# Designing a minibinder for an AA1-like domain-containing protein from Pseudocercospora

Target sequence: MRTSTIIALAASSLASASPLGTVDPPATAHFHVSKFVFGCSAGCNWSFNVTVEGEAKNHPELKTPVTCSGGLDQDKDYKKCDVGAVSKTQQVLAYIDKDTNELKLQYAVNNLEEHKTYRYYGEKEVYAATSDKGKLQQDEFDVPETDAAVA

Starting binder: VDDDDLARAFFVFLERLPSIVDALEREARRRRRRRRRGSRIPGPVFVFPVRIGGTTYVFHKYYYYPDADSPDDIEYRIRLRRRRRRRRRRQ

A model of the two together, with the target as the first chain:
Amino acid sequence: MRTSTIIALAASSLASASPLGTVDPPATAHFHVSKFVFGCSAGCNWSFNVTVEGEAKNHPELKTPVTCSGGLDQDKDYKKCDVGAVSKTQQVLAYIDKDTNELKLQYAVNNLEEHKTYRYYGEKEVYAATSDKGKLQQDEFDVPETDAAVA
Amino acid sequence: VDDDDLARAFFVFLERLPSIVDALEREARRRRRRRRRGSRIPGPVFVFPVRIGGTTYVFHKYYYYPDADSPDDIEYRIRLRRRRRRRRRRQ
Repeated sequence: MRTSTIIALAASSLASASPLGTVDPPATAHFHVSKFVFGCSAGCNWSFNVTVEGEAKNHPELKTPVTCSGGLDQDKDYKKCDVGAVSKTQQVLAYIDKDTNELKLQYAVNNLEEHKTYRYYGEKEVYAATSDKGKLQQDEFDVPETDAAVA
Repeated sequence: VDDDDLARAFFVFLERLPSIVDALEREARRRRRRRRRGSRIPGPVFVFPVRIGGTTYVFHKYYYYPDADSPDDIEYRIRLRRRRRRRRRRQ
């Protein structure tokens, strides 16, 4: 009977200079949110556009904006954004968590050859226009990706 | 400020993700071959540190095996979570 083994993959310290580009900014993986609206009048509703930056294997950039919309009380878990703007292999899902006041974003990428779905997550605190911090809310901002799941 | 560092750290992770998935699948196959007759084996733990601007961000990974009694149907769910930034408490 063999005991469990902890696998620690070495942290990469590969020092590689930037190749050819001289003006390229450092590569990042994030959602870009624009036209963000979150307000409460006869109910709390949200809408915004999303693009995804950071081209990598199984993480293609999503340059065409995807429209996400919903209600704070109606949509309490990830909701598919406008499917007419995403391919069958790329989906954006979103909601605002009422308990944490966080915008939660997911980018799902299906790799049909591998039979795997890659899911990338980011979250950021947001404020309704009528809240105490509503004046701090920008209508355009970035949300860093911080988690991944592969299944 | 910190958001830019997180996005940079995650992109470094994305560049390594194919190698990470390959290694995890090889280990899962080895564990399935060793996992006989009711043996419980904790899933492998992967730790991926990324240093940005004097701060170390550590990404954790864990396996998810919801139905380990069916080796041909084992689902490879890999969730990677940032642990947290370096602690800054003075007390």

All structures here are computer models, and their effects on binding are predicted rather than measured.

## Arg8Leu and Phe11Leu

What happens when Arg8 and Phe11, in the binder's helix, become leucines? Binding is predicted to diminish sharply against the parent, the best design so far, and no reliable pose emerges. Arg8 lay against target Pro26 and Thr28, while Phe11 covered target Ala27 to Ala29, Gly54 and Glu55. Leucine may fit these loops poorly, but neither change is tested alone.

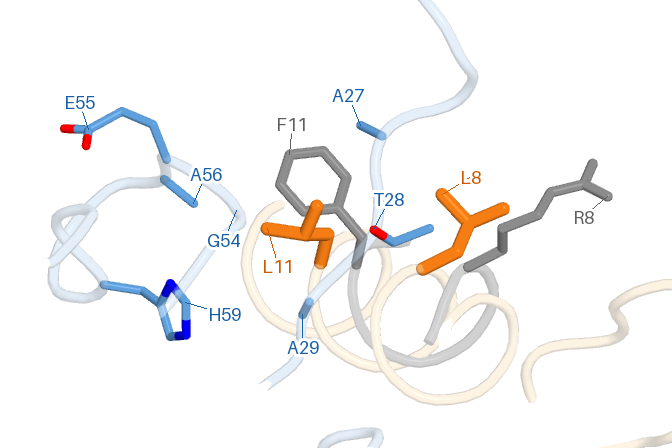
Arg8Leu and Phe11Leu near target Ala27 to Ala29, with old side chains gray, new ones orange and target residues blue. These views use one predicted model apiece and draw its polar contacts as dashes; only those that persist from model to model count as bonds in the text.

## Phe59Tyr and Ile78Val

How do two conservative changes in the binder's strands fare? They are predicted to diminish binding greatly, leaving the placement uncertain. Phe59 grazed target Thr146, and Ile78 rested on target Val150. An added hydroxyl or a lost methyl could upset close packing.

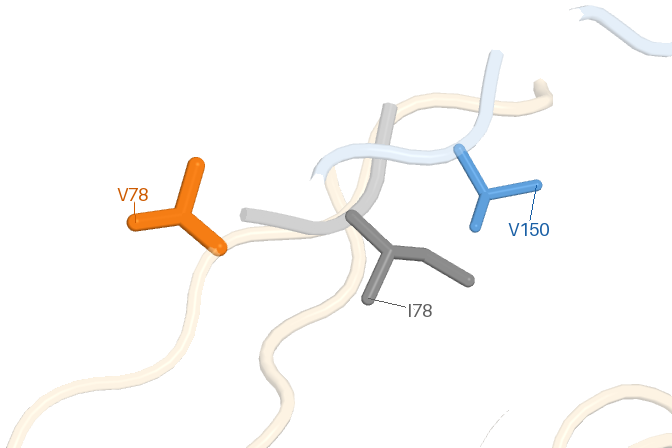
Ile78Val beside target Val150.

## Pro18Ala and Arg79His

What follows from alanine in the helix and histidine in the third strand? A large loss of binding is predicted, with no dependable pose. Pro18 met target Lys57, and Arg79 brushed target Ala148 and Ala149. Proline often bends a helix, so replacing it might alter more than one contact.

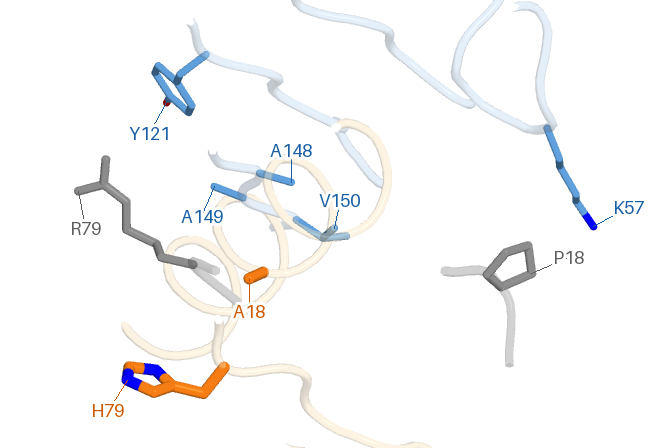
Pro18Ala and Arg79His with target Lys57, Ala148 and Ala149.

## Val21Phe and Leu80Phe

What do two new aromatic rings do? The pair is predicted to diminish binding severely, and the model cannot place the binder convincingly. Val21 sat against target Lys116, while Leu80 skimmed target Thr146 to Ala148. Either rigid ring may need more room than is available.

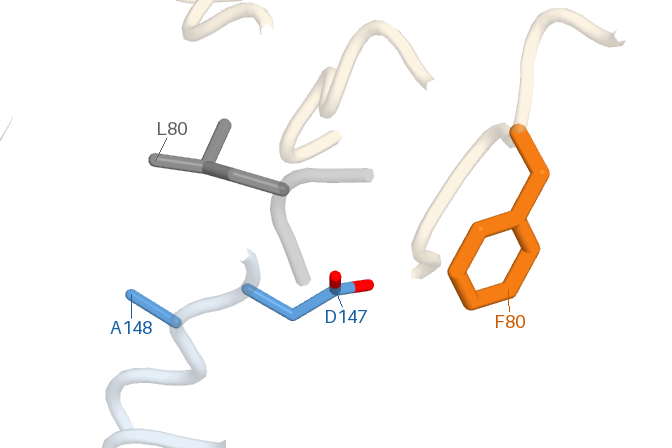
Leu80Phe beside target Asp147 and Ala148.

## Ser39Arg, Phe46Leu and Arg79Tyr

What about changing a loop and two strands together? Predicted binding falls steeply, without a credible pose. Ser39 had no stable contact, Phe46 leaned on target Leu9, and Arg79 lightly touched target Ala148 and Ala149. Both replacements of Arg79 accompany losses, though always alongside other changes.

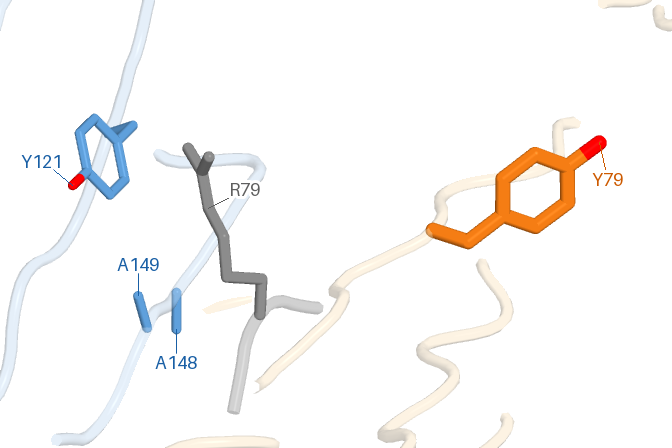
Arg79Tyr near target Tyr121, Ala148 and Ala149.

## Arg31Glu, Pro44Gly and Arg82Pro

How does the binder take a charge reversal, a glycine and a proline? Binding is predicted to stay about the same, so the parent is retained. Arg31 grazed target Thr5, loop residue Pro44 rested on target Ile7, and Arg82 brushed target Thr146 and Asp147. None of the replacements holds a contact, suggesting these interactions contribute little.

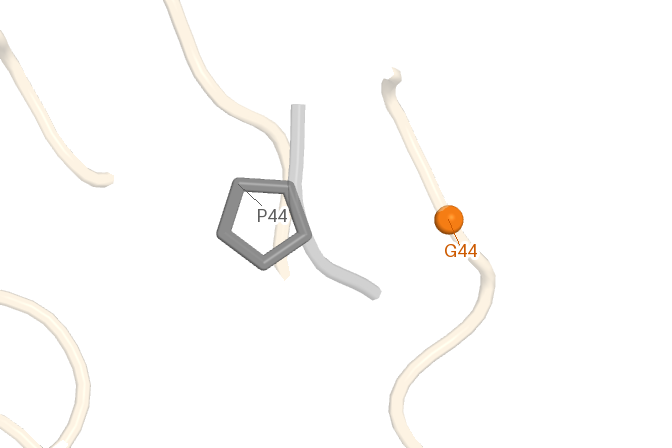
A close-up of Pro44Gly, with no target residue near enough to be drawn.

## Ala23Glu, Phe46Arg and Lys61Phe

And if two nonpolar residues become charged while a lysine becomes aromatic? This combination is predicted to boost binding and becomes the parent. Ala23 in the helix and Phe46 in the first strand both give up contact with target Leu9. Position 61, in the second strand, makes no lasting contact either way.

The pose shifts, so the benefit may be indirect, and no single change can take the credit. Packing on target Leu9 appears dispensable.

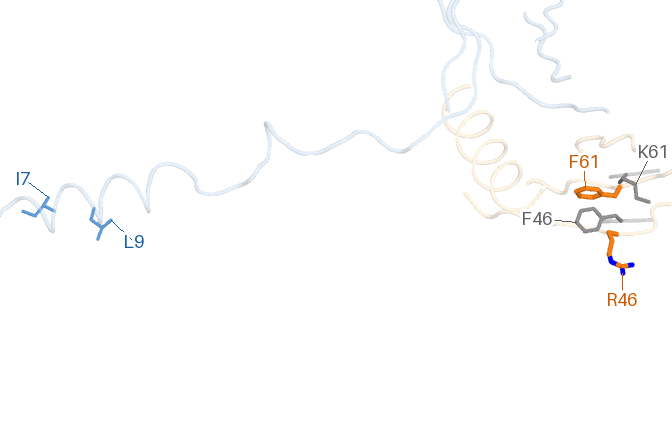
Phe46Arg and Lys61Phe with target Ile7 and Leu9.

## Phe10Thr, Tyr76Leu and Arg83His

What comes of replacing two aromatics and a loop arginine? The changes are predicted to diminish binding markedly, with no trustworthy pose. Phe10 nestled among target Ala29, Tyr120 and Glu145 to Asp147, a space that small, polar threonine is unlikely to fill. Tyr76 packed against target Val150 and shared a backbone hydrogen bond with it. Arg83 had no persistent contact.

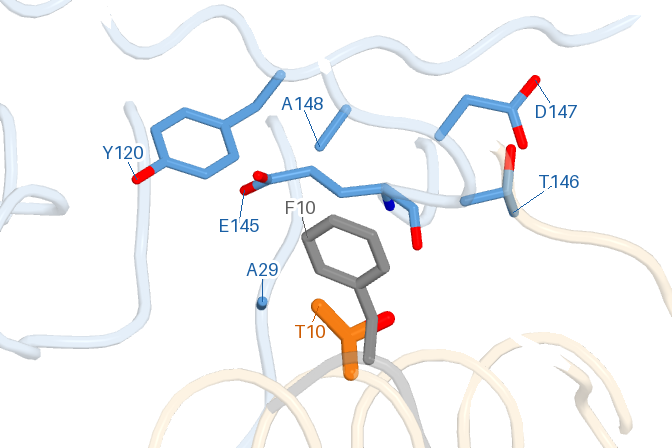
Phe10Thr among target Ala29, Tyr120 and Glu145 to Ala148.

## Leu17Ala and Gln91Met

What if a helix side chain shrinks and the last residue becomes methionine? Much weaker binding is predicted, and the pose is unresolved. Leu17 lay on target Tyr118, whereas Gln91 had no steady partner. Lost hydrophobic cover for the tyrosine is the likelier explanation, though it is not isolated.

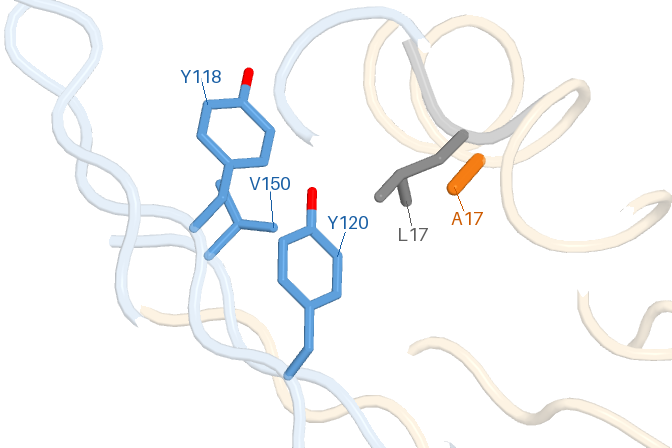
Leu17Ala near target Tyr118, Tyr120 and Val150.

## Leu14Ile and Arg83Leu

How does an isomer in the helix fare alongside leucine in a loop? Together they are predicted to diminish binding greatly. Ile14 keeps leucine's contacts with target His59 and Tyr120, and position 83 remains unengaged. However, the pose moves: binder Phe11 gains target Ala56, while Phe10 loses target Ala29 and Phe13 loses target Ala148. Isoleucine branches closer to the backbone, which may reseat the helix.

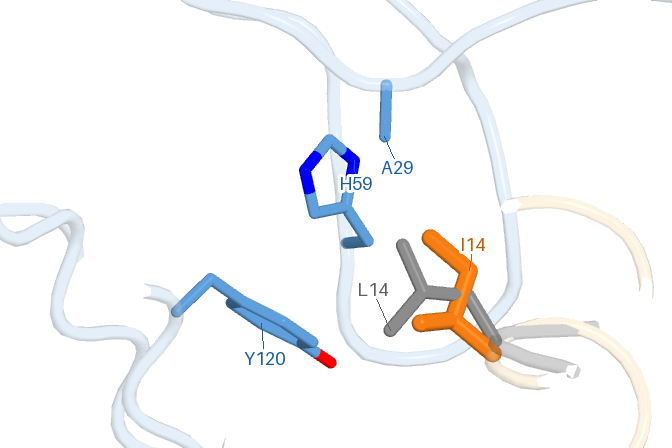
Leu14Ile with target Ala29, His59 and Tyr120.

## Arg8Gly, Phe10Thr and Phe11Trp

What results from three closely spaced helix changes? Predicted binding drops heavily, and no convincing pose remains. Glycine removes the side chain that met target Pro26, threonine again replaces the ring beside target Tyr120, and tryptophan adds bulk where Phe11 covered target Ala27 to Ala29. Phe10Thr is shared with an earlier loss, making it a suspect.

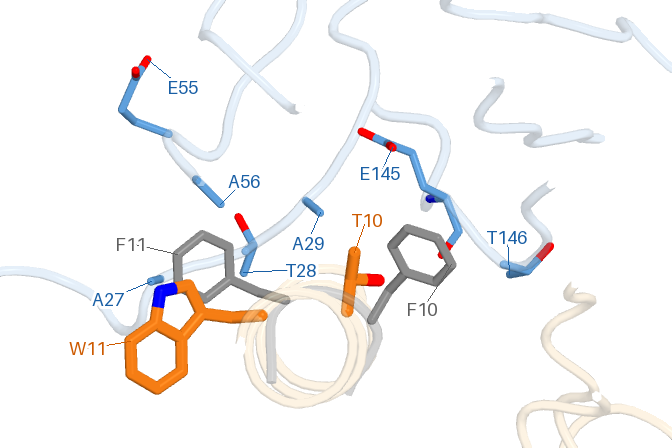
Phe10Thr and Phe11Trp near target Ala27 to Ala29, Glu145 and Thr146.

## Phe11Ile and Tyr76Pro

What do isoleucine in the helix and proline in the third strand bring? They are predicted to diminish binding steeply, leaving no reliable placement. Phe11 covered the target's loops, and Tyr76 was hydrogen-bonded to target Val150. Proline lacks a backbone NH and suits strands poorly, so it could break that pairing.

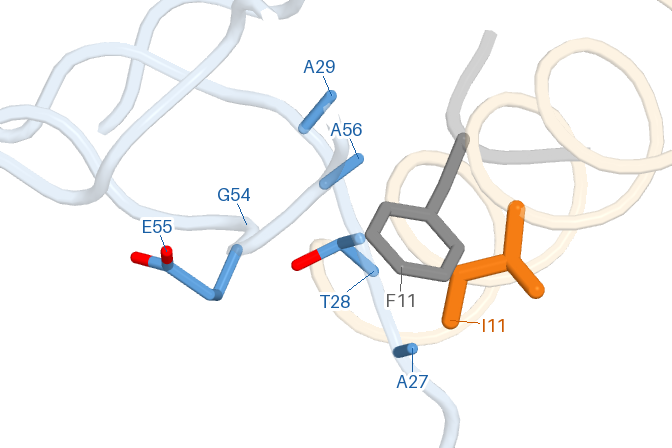
Phe11Ile beside target Ala27 to Ala29 and Gly54 to Ala56.

## Glu15Gln and Val21Leu

What happens when the helix loses a charge and gains a longer aliphatic side chain? The changes are predicted to boost binding, and this design becomes the parent. Neither position held a steady contact in the previous parent. Now Leu21 reaches target Tyr118 and Val150, and Gln15 grazes target Glu55 and Ala56, although binder Phe11 loses target Glu55.

Leucine plausibly extends the hydrophobic interface, while glutamine may ease repulsion from the target's glutamate. Their contributions cannot be separated.

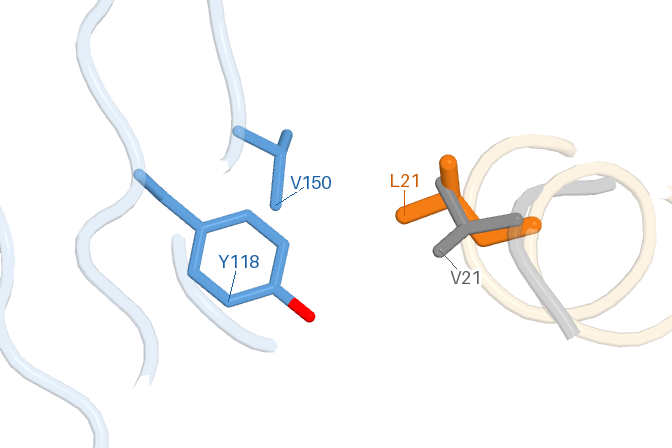
Val21Leu with target Tyr118 and Val150.

## Ile78Met and Arg79Lys

How do similar side chains fare at neighboring strand positions? Binding is predicted to diminish drastically, with the pose in doubt. Ile78 packed against target Ala148 and formed a backbone hydrogen bond with it, while Arg79 skimmed target Thr146 and Asp147. Flexible methionine may support the strand less well, though the earlier loss involving valine suggests that branching alone may not suffice.

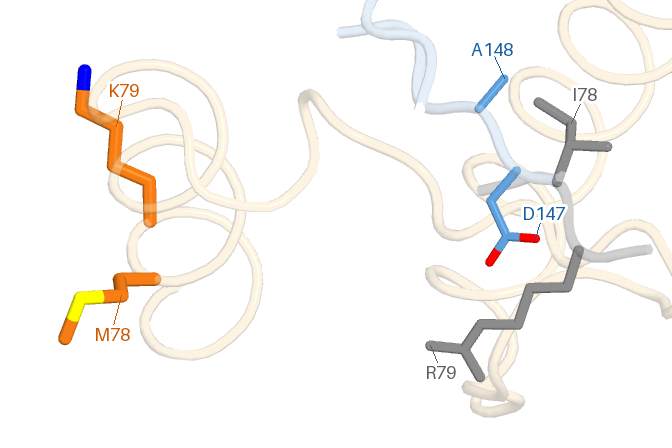
Ile78Met and Arg79Lys beside target Asp147 and Ala148.

## Phe11Gly and Thr56Val

What if Phe11 loses its side chain and the second strand gains a valine? Little change in binding is predicted, and the parent stays. Gly11 only brushes target Ala27 and Ala29, binder Arg8 loses target Pro26, and position 56 remains unengaged. The ring thus seems dispensable despite its broad contact. Earlier losses involving this position may reflect awkward replacements or the accompanying changes.

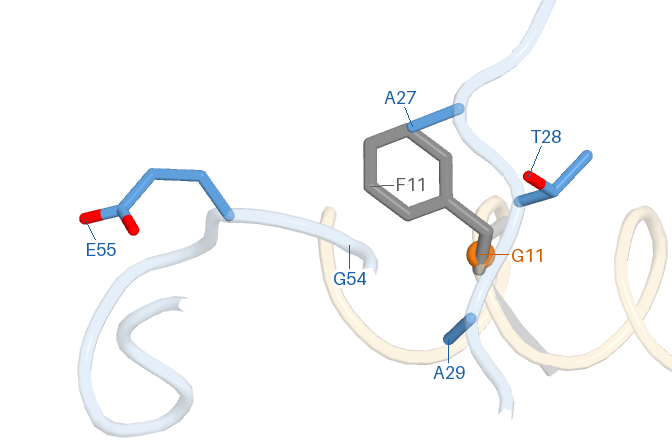
Phe11Gly beside target Ala27 to Ala29, Gly54 and Glu55.

## Phe11Gly, Phe13Met and Ile74Val

What does the same glycine do with different companions? Predicted binding is again essentially level, so nothing is carried forward. Gly11 keeps only light contact, Met13 loses the hold Phe13 had on target Ala148, and loop residue Val74 grazes target Val150 and Ala151 as isoleucine did. Neither helix ring appears essential here.

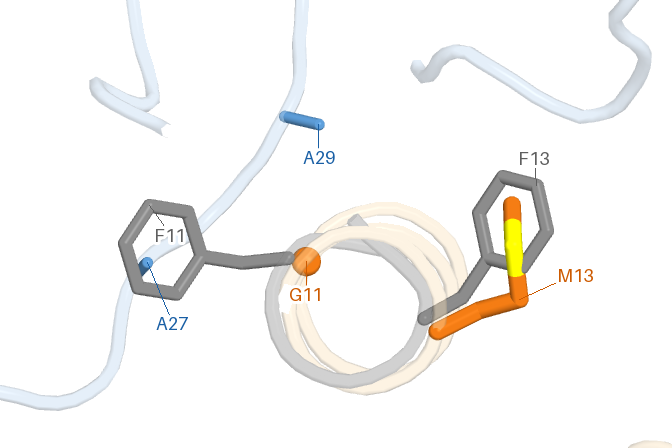
Phe11Gly and Phe13Met with target Ala27 and Ala29.

## Arg32Ala, Ile78Met and Leu80Met

What about alanine in the helix and two methionines in the third strand? This set is predicted to diminish binding strongly, with no dependable pose. Arg32 had no stable contact, but Ile78 and Leu80 packed against target Ala148 and Thr146, respectively, and hydrogen-bonded to their backbones. Methionine can make the same bonds, so side-chain fit may be the problem.

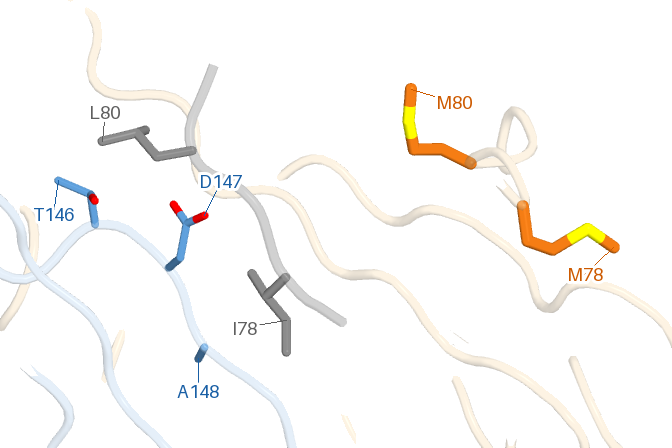
Ile78Met and Leu80Met beside target Thr146 to Ala148.

## The resulting binder

The best design overall carries Ala23Glu, Phe46Arg and Lys61Phe, followed by Glu15Gln and Val21Leu. It is predicted to bind far better than the starting binder, with a confidently modelled interface.

Final sequence: VDDDDLARAFFVFLQRLPSILDELEREARRRRRRRRRGSRIPGPVRVFPVRIGGTTYVFHFYYYYPDADSPDDIEYRIRLRRRRRRRRRRQ

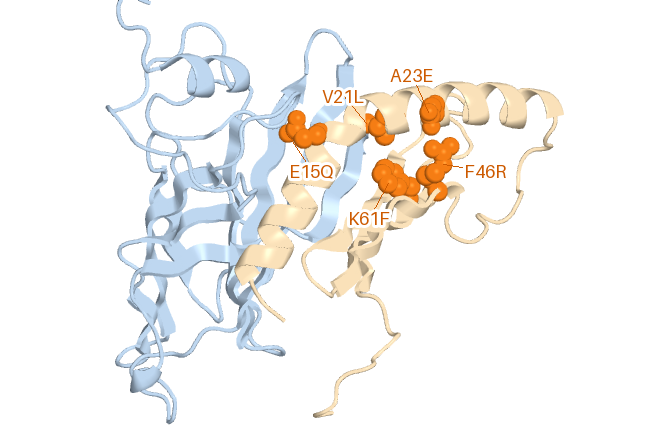
The whole final complex, with the target pale blue, the binder pale orange and side chains that differ from the start as orange spheres.

## What this target wants

The predictions favor a helix with a hydrophobic face: aromatic Phe10 by target Tyr120, Leu14 against target His59 and Tyr120, and Leu17 and Leu21 over target Tyr118. Binder Asp3 adds a salt bridge to target Lys124, and Ala7 a backbone hydrogen bond to target Ala29, though neither was varied.

They also favor a strand in which binder Tyr76, Ile78 and Leu80 pair through their backbones with target Val150, Ala148 and Thr146. The rings at binder positions 11 and 13, and contacts with target Ile7 and Leu9, seem less important.

Since every design combines changes, the cautions are inferences. In the binder, avoid shrinking Phe10 or Leu17, putting isoleucine at 14 or proline at 76, and replacing Ile78, Arg79 or Leu80, even with similar residues.